A helix-borne phenylalanine is the landmark of this site on a type I restriction enzyme from Streptococcus pneumoniae. Around it lies a hydrophobic patch, edged by charged side chains and a loop.

Target sequence: MTPEQLKASILQRAMEGKLVPQNPNDEPASELLKRIKAEKEKLINEGKIKRDKKETEIFRGDDGKHYGKFADGSTQEIDVPYDIPDTWEWVRIKSIYWNFGQNKPEKSFRYIDTSSIDRKKNIINYKNLQYLSPEQAPSRARKLVSQNSVLFSTVRPYLKNIAVVRELKEYLIASTAFIVLDTLLNETYLKYYLLSDNFINRVNNKSTGTSYPAINDYNFNLLLIALPPLAEQQRIIEATLSLFKFFTTAPLIRDRN

Starting nanobody: QLQLVESGGGLVQPGGSLRLSCEASGFTIGLSYTGWYRQAPGKQRELVAFILISGSAIYADSVKGRFTISRDNAKNTVYLQMNSLRPEDTAIYYCAKITITRGGRGYELDAYWGKGTPVTVSS

Predicted structure:
């Protein structure tokens, strides 16, 4: 097993709720969803985001199965990717995020495109960002980002050009190749969920094109995310990153005898 | 005081079986990440098997299907059942506990190791 295969196995178990124990004192995931919905309504009322008329929810029937409503008014059973703890929720990914849309740059800006992502570390390489005037802006330079926005590249999703905006220096604009996810989730948890092989395989299955596959926003928004209580998200990521470090550096870790 | 005491190693013929035990004291194995590493002469320690707090197990490809990690929370003990042993499984086998400690602003990771139990697979 390569170190990368081991990390993928650890990550999958983390996303299944098998890495850290559940804490019954945590605020449940259902309460987090209510806060996200309230925040989205506030932002809609302030005119900062648009209401998504196509947004639908999933629910659990009396038979224990998951169901979703579709644009034609039909209700259909939805297969969930894997079992999760009872304190977690399966939700459509659209339910947990918003974005502030697109604007033409009005002043000089730093441009984030897919080449700006270090795919090994899943971070933005800020030192390599192009600095452009509005007149130099590519047609794709339109996506607004915030502190802690998660960026997901819709083009060649198997490349995993996924990162979090950790620093808002000057004016940042992202390529329309990204879906920008602003959220009340732990953004590191969201990044690692999106990096998981199970999720990426589901994205690839909904992508079109053979040589240059891409997923559209509609299909991306219908994909499912396993949502833990917010406090558990932090513990999951702490444990995951510590185990990644351990398995990368195990020959160098000192004895505690 | 934290202690990990391995036992069950020895000399065995190819195709044979051994069961290693790791008895823990000073911490609860069901609340910790514990597992087995091995070190052959002249090589670095490598992962063999690891058991998560949930009880879910992770195996190295070289041992998958032949080795089984398990734990007994009542005895505070982790086991490694080794079947279909091969000469390349010859090594010192170490029990390890991983501690995730919060430093001032981040995580620090320490491993606690037992003294090891030697396993020799030879005709």
């Amino acid at each position: 097993m390569t170190p990368e295969q081991l990390k993928a196995s650890i990550l999958q178990r983390a996303m299944e709720g098998k890495l850290v124990p559940q804490n019954p004192n945590d605020e449940p995931a259902s309460e987090l969803l209510k806060r996200i919905k309230a925040e989205k309504e506030k932002l809609i009322n302030e005119g900062k985001i648009k209401r998504d008329k196509k947004e639908t929810e999933i629910f659990r029937g009396d038979d224990g199965k998951h169901y979703g409503k579709f644009a034609d008014g039909s209700t259909q059973e939805i297969d969930v990717p894997y079992d999760i703890p009872d304190t977690w929720e399966w939700v459509r990914i659209k339910s947990i995020y918003w974005n502030f849309g697109q604007n033409k740059p009005e002043k000089s800006f730093r441009y984030i495109d897919t080449s700006s992502i270090d795919r090994k570390k899943n971070i933005i390489n800020y030192k390599n960002l192009q600095y452009l005037s509005p007149e130099q802006a590519p047609s794709r330079a339109r996506k607004l980002v915030s502190q802690n926005s998660v960026l997901f590249s819709t083009v060649r999703p198997y490349l995993k050009n996924i990162a979090v905006v950790r620093e808002l220096k000057e004016y940042l604009i992202a390529s329309t190749a990204f879906i920008v996810l602003d959220t009340l989730l732990n953004e590191t948890y969201l990044k690692y969920y999106l990096l998981s092989d199970n999720f990426i395989n589901r994205v690839n299955n909904k992508s079109t094109g053979t040589s240059y596959p891409a997923i559209n926003d509609y299909n991306f928004n219908l994909l499912l995310i396993a949502l833990p209580p917010l406090a558990e998200q932090q513990r999951i990521i702490e444990a995951t990153l510590s185990l990644f470090k351990f398995f990368t550096t195990a020959p160098l870790i000192r004895d505690r005898n | 005081q934290l202690q990990l005491v391995e036992s069950g190693g020895g000399l065995v013929q190819p195709g044979g079986s051994l069961r290693l035990s790791c008895e823990a004291s000073g911490f609860t194995i069901g609340l910790s990440y514990t597992g087995w590493y091995r070190q052959a002469p002249g090589k670095q320690r490598e992962l063999v098997a690891f058991i998560l707090i949930s009880g879910s197990a992770i195996y190295a490809d070289s041992v998958k299907g032949r080795f089984t990690i398990s734990r007994d929370n009542a005895k505070n003990t982790v086991y490694l059942q080794m079947n279909s042993l091969r000469p390349e499984d010859t090594a010192i086998y170490y029990c390890a506990k991983i501690t995730i400690t919060r430093g001032g602003r981040g995580y620090e990771l320490d491993a606690y190791w037992g003294k090891g139990t030697p396993v020799t697979v030879s005709s």

All structures and binding changes here come from computation, not experiment. Numbering is sequential along each chain, not by antibody convention, and every mutation is in the binder.

## Design 1

Are phenylalanine in place of Tyr33, arginine of Ile53, aspartate of Ser56 and serine of Leu109 harmful or helpful?

Helpful, by prediction, and this becomes the template, the best design so far. Phe33 gives up a hydrogen bond to target Leu19 but packs against Leu19, Ala239 and Leu243. Asp56 turns a hydrogen bond with target Arg13 into a salt bridge. Ser109 trades some packing for hydrogen bonds to the target backbone at Ser242 and Phe246, while Arg53 only grazes the loop. No single mutation can be credited.

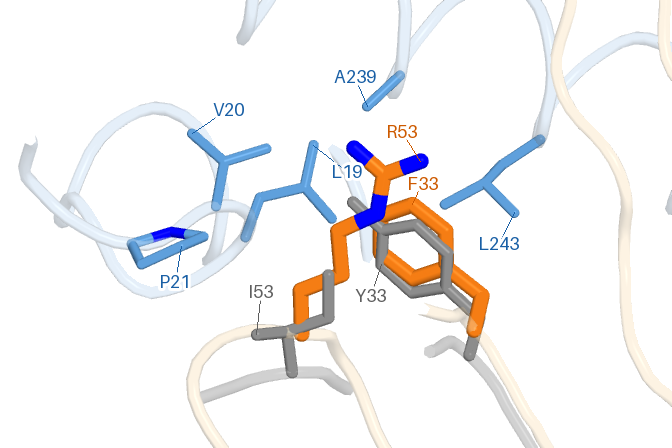
Phe33 and Arg53 near target Leu19, Pro21 and Leu243, with old side chains gray, new ones orange and target residues blue. In every panel, a dashed line is a polar contact in that particular model; the text counts only contacts that most of the models share.

## Design 2

How would you characterise aspartate in place of Leu52 and valine in place of Ser109?

Very unfavourable: predicted binding suffers badly, with no reliable pose. Aspartate may resist burial against target Leu19, and valine lacks serine's hydrogen-bonding hydroxyl.

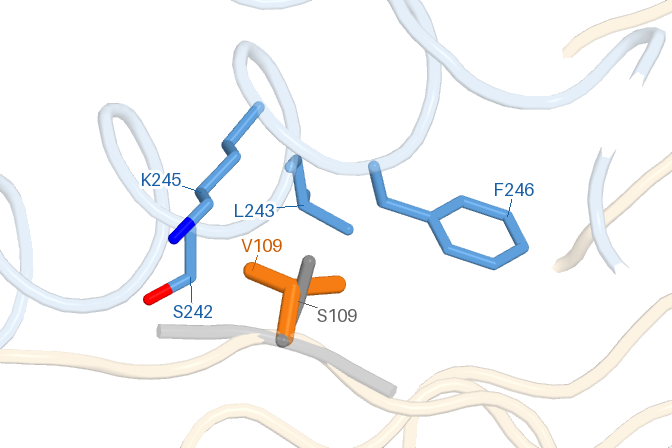
Val109, overlaid on the template's pose, near target Ser242 and Phe246.

## Design 3

What verdict would you give valine in place of Phe33 and tryptophan in place of Tyr59?

Unfavourable; modelled binding drops sharply, and the nanobody cannot be placed with confidence. Valine is probably too short to span target Leu19, Ala239 and Leu243, though the bulky tryptophan may contribute.

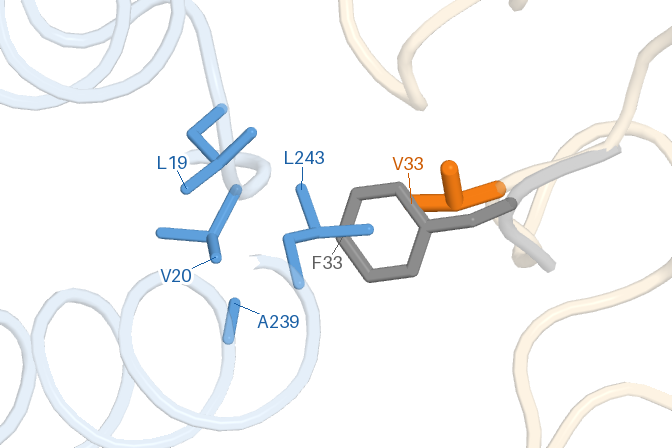
Val33 with target Leu19, Ala239 and Leu243.

## Design 4

Do glycine in place of Ser54, alanine of Asp56, and valine of both Tyr107 and Ala111 harm or help?

They harm predicted binding. Ala56 cannot keep the salt bridge to target Arg13. Val107 touches target Ser242 but abandons tyrosine's hydrogen bond to Gln234 and packing against Glu238 and Leu241. These losses may outweigh Gly54's new backbone bond to target Leu19.

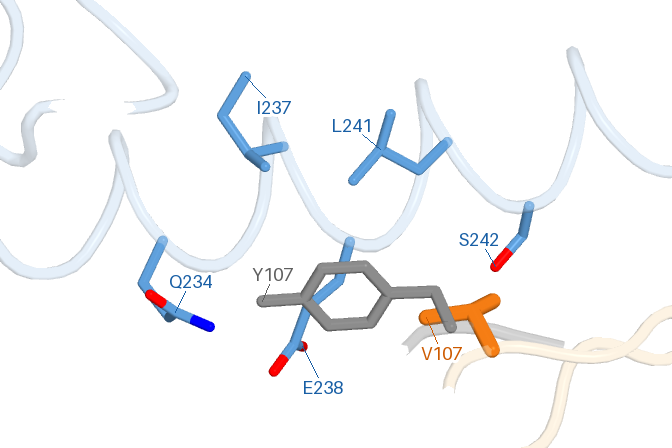
Val107 with target Gln234, Glu238, Leu241 and Ser242.

## Design 5

What is the effect of threonine in place of Ser54 and phenylalanine in place of Tyr59?

Favourable: computed binding improves, and both join the template. Threonine keeps the hydrogen bond to target Lys18's backbone and, being a methyl group larger, also reaches Val20 and Pro21. That seems the likelier cause, since either ring at position 59 merely brushes target Met1.

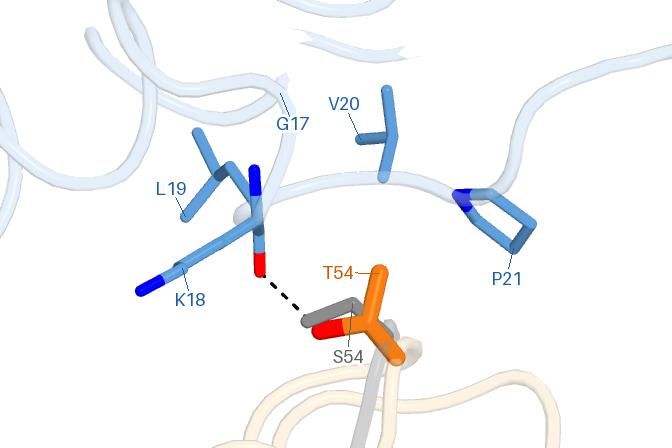
Thr54 with target Lys18, Val20 and Pro21.

## Design 6

What is the verdict on serine in place of Glu108 and isoleucine in place of Ala111?

Unfavourable; predicted binding goes down. Position 108 loses its backbone hydrogen bond to target Ser242. Ile111 still meets target Phe246, but binder Tyr37 no longer does, perhaps through crowding.

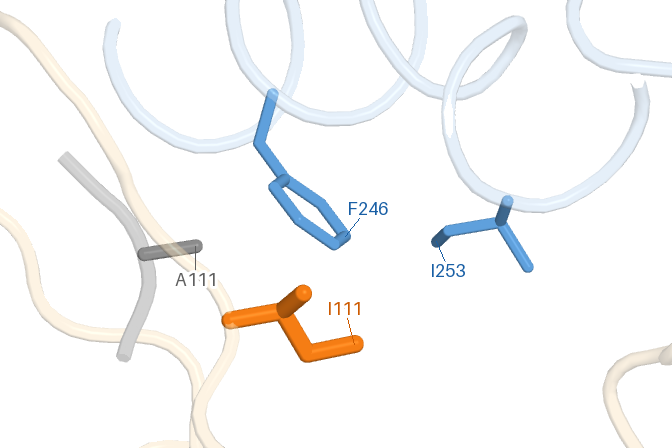
Ile111 with target Phe246 and Ile253.

## Design 7

Are arginine in place of Ile98 and valine in place of Ile100 harmful or helpful?

Very harmful, according to a prediction that finds no dependable pose. Ile98 lies against target Leu243 and Phe246, where a charge is probably costly to bury. Valine may also thin the packing around target Ala239.

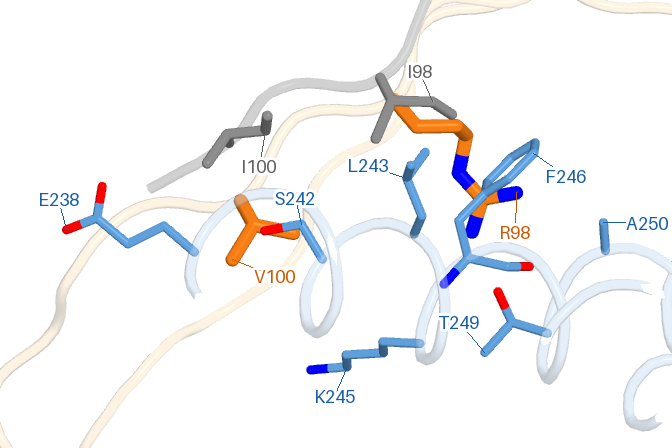
Arg98 and Val100, overlaid on the template's pose, near target Ser242, Leu243 and Phe246.

## Design 8

How would you characterise isoleucine in place of Phe33, glutamine of Ile98, aspartate of Thr101 and arginine of Ser109?

Strongly unfavourable: expected binding suffers, and the pose is uncertain. Two hydrophobic partners of target Leu243 change at once, one losing its ring and the other turning polar, but blame cannot be apportioned.

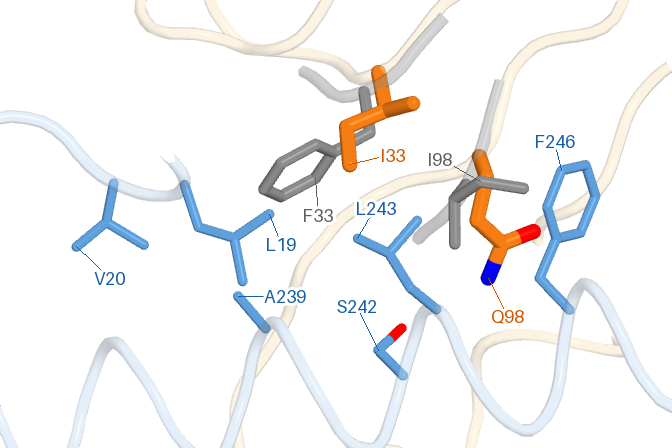
Gln98 and Ile33 with target Leu19, Leu243 and Phe246.

## Design 9

What verdict goes to glutamate in place of both Leu52 and Arg53?

Unfavourable; modelled binding falls steeply, leaving no credible arrangement. Although target Arg13 and Lys18 are positive, the replaced residues also cover its nonpolar Leu19 and Pro21, which probably suit carboxylates poorly.

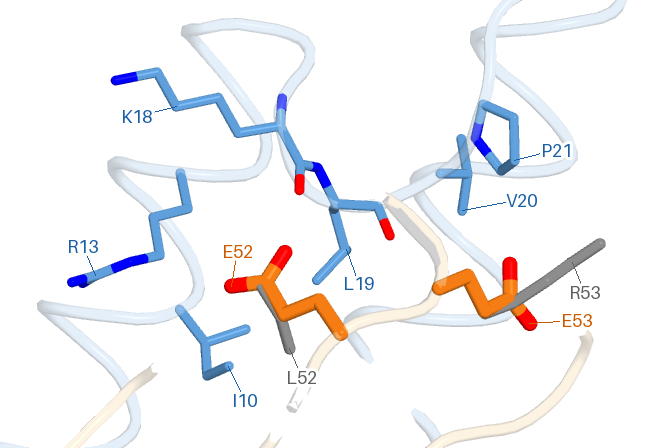
Glu52 and Glu53, overlaid on the template's pose, near target Arg13, Leu19 and Pro21.

## Design 10

Do tyrosine in place of Phe50, serine of both Thr54 and Ala96, and phenylalanine of Tyr107 harm or help?

They harm predicted binding greatly, and no firm pose emerges. Earlier templates tolerate Ser54, so one suspect is Tyr50's added hydroxyl beside target Leu243, though nothing isolates it.

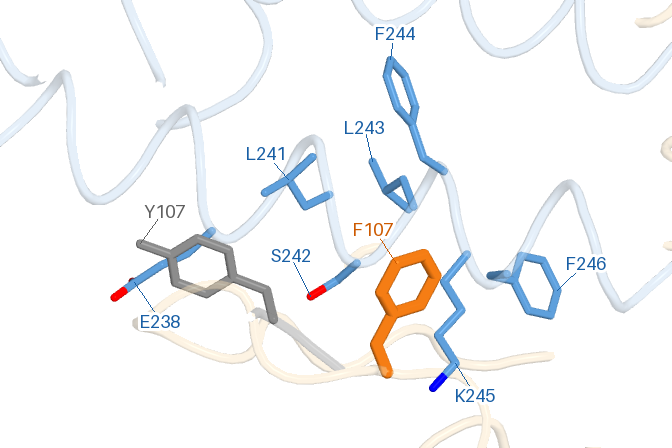
Phe107, overlaid on the template's pose, near target Glu238 and Leu241.

## Design 11

What is the effect of isoleucine in place of Asp56 and tryptophan in place of Arg102?

Very unfavourable: computed binding suffers heavily, without a trustworthy pose. The likely cost is the removal of salt bridges, from Asp56 to target Arg13 and from Arg102 to target Glu238.

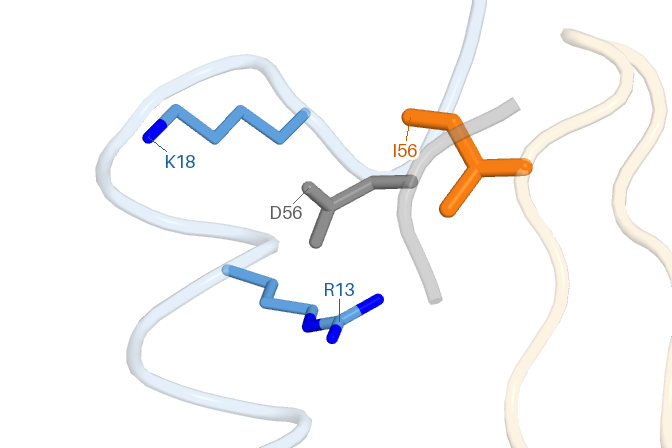
Ile56 with target Arg13 and Lys18.

## Design 12

How would you judge aspartate in place of Ile98 and glutamine in place of Ser109?

Unfavourably; predicted binding goes far down. Asp98 loses target Leu243 and scarcely reaches Phe246, again suggesting that this spot needs a hydrocarbon side chain. Gln109 keeps none of serine's hydrogen bonds to the target helix.

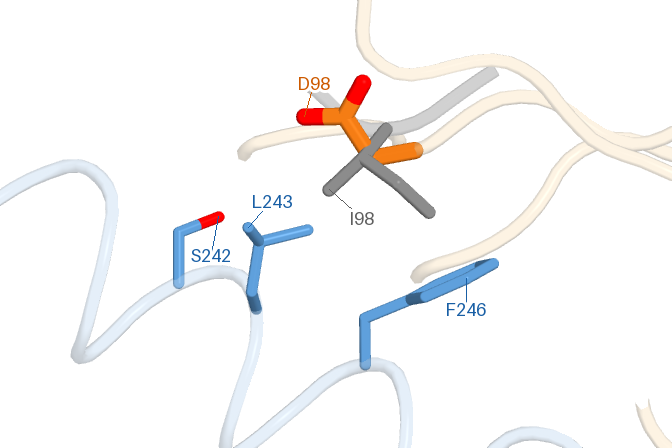
Asp98 with target Ser242, Leu243 and Phe246.

## Design 13

Are phenylalanine in place of Leu52 and aspartate in place of Ala111 harmful or helpful?

Helpful, the prediction suggests, and both enter the template. Their partners are unchanged: target Arg13 and Leu19 for Phe52, and Phe246 for Asp111. Binder Tyr37 gains contact with target Phe247, and binder Phe50 with Phe246. Fuller aromatic packing may offset the hydrogen bonds lost by binder Ala57, Tyr107 and Ser109.

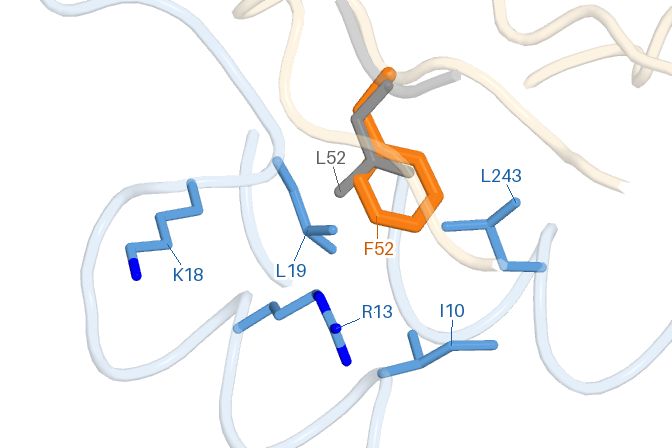
Phe52 with target Arg13, Leu19 and Leu243.

## Design 14

How would you characterise arginine in place of Gly103?

Favourable: modelled binding improves, and the template takes the mutation. Glycine only skims target Glu238 and arginine finds no lasting partner, so the contacts do not explain the gain.

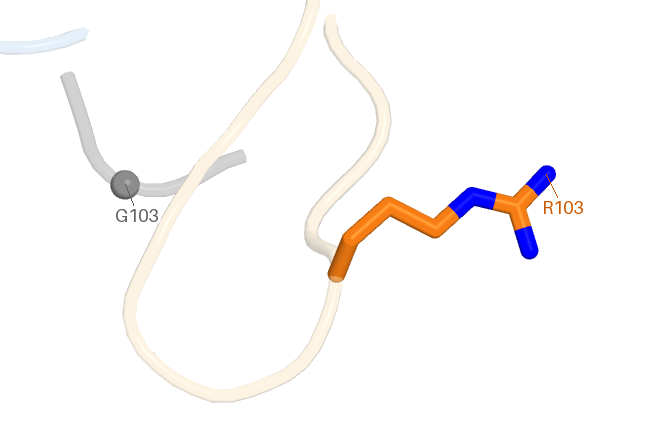
Arg103 in place of glycine, with the old binder overlaid on the new pose.

## Design 15

What verdict would you give threonine in place of Ala57 and phenylalanine in place of Tyr107?

Neutral; predicted binding is about flat, and the template stays. Thr57's backbone bonds to target Arg13, and Phe107 adds target Leu241 to its packing, without net benefit. Tyrosine's hydroxyl seems dispensable here.

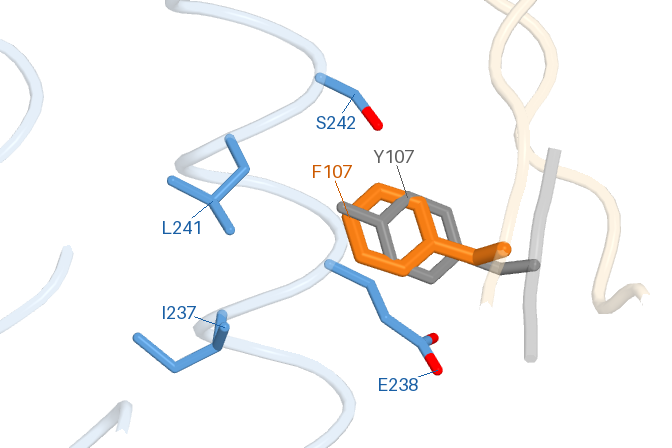
Phe107 with target Glu238 and Leu241.

## Design 16

Are leucine in place of Phe33 and arginine in place of Tyr107 harmful or helpful?

Harmful, by prediction. Leu33 keeps target Leu243 but loses Leu19 and Ala239, suggesting that the ring's breadth matters. Arg107 lets go of target Glu238 despite their opposite charges.

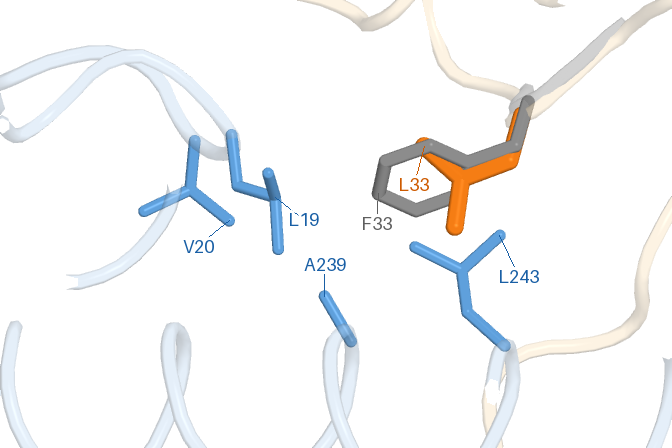
Leu33 with target Leu19, Ala239 and Leu243.

## What does this target want?

Design 14 is the best overall, predicted to bind far better than the starting nanobody. It carries Phe33, Phe52, Arg53, Thr54, Asp56, Phe59, Arg103, Ser109 and Asp111.

Its sequence: QLQLVESGGGLVQPGGSLRLSCEASGFTIGLSFTGWYRQAPGKQRELVAFIFRTGDAIFADSVKGRFTISRDNAKNTVYLQMNSLRPEDTAIYYCAKITITRRGRGYESDDYWGKGTPVTVSS

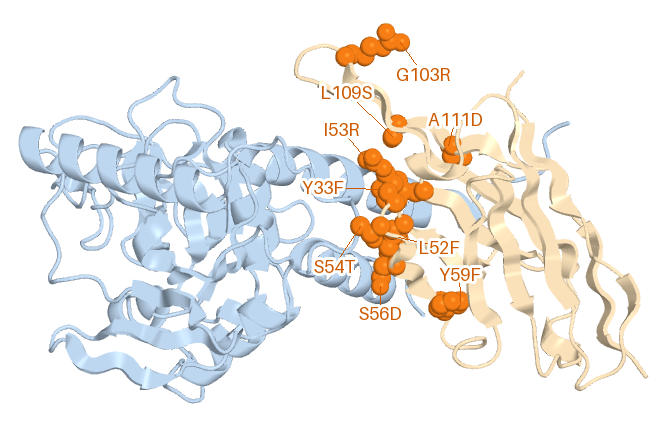
The final complex, with the target pale blue, the binder pale orange and mutated side chains as orange spheres.

The predictions favour a hydrophobic, largely aromatic centre: binder Phe33 and Phe52 over target Leu19 and Leu243, and binder Tyr37, Phe50, Ile98 and Trp113 around target Phe246. At the rim they favour matched charges, Asp56 with target Arg13 and Arg102 with target Glu238, plus small hydroxyl-bearing residues at binder positions 54 and 109.

They disfavour designs with aliphatic residues at binder position 33, acids at 52, polar or charged residues at 98, or broken salt bridges. Since most mutations come in groups, these preferences remain inferences.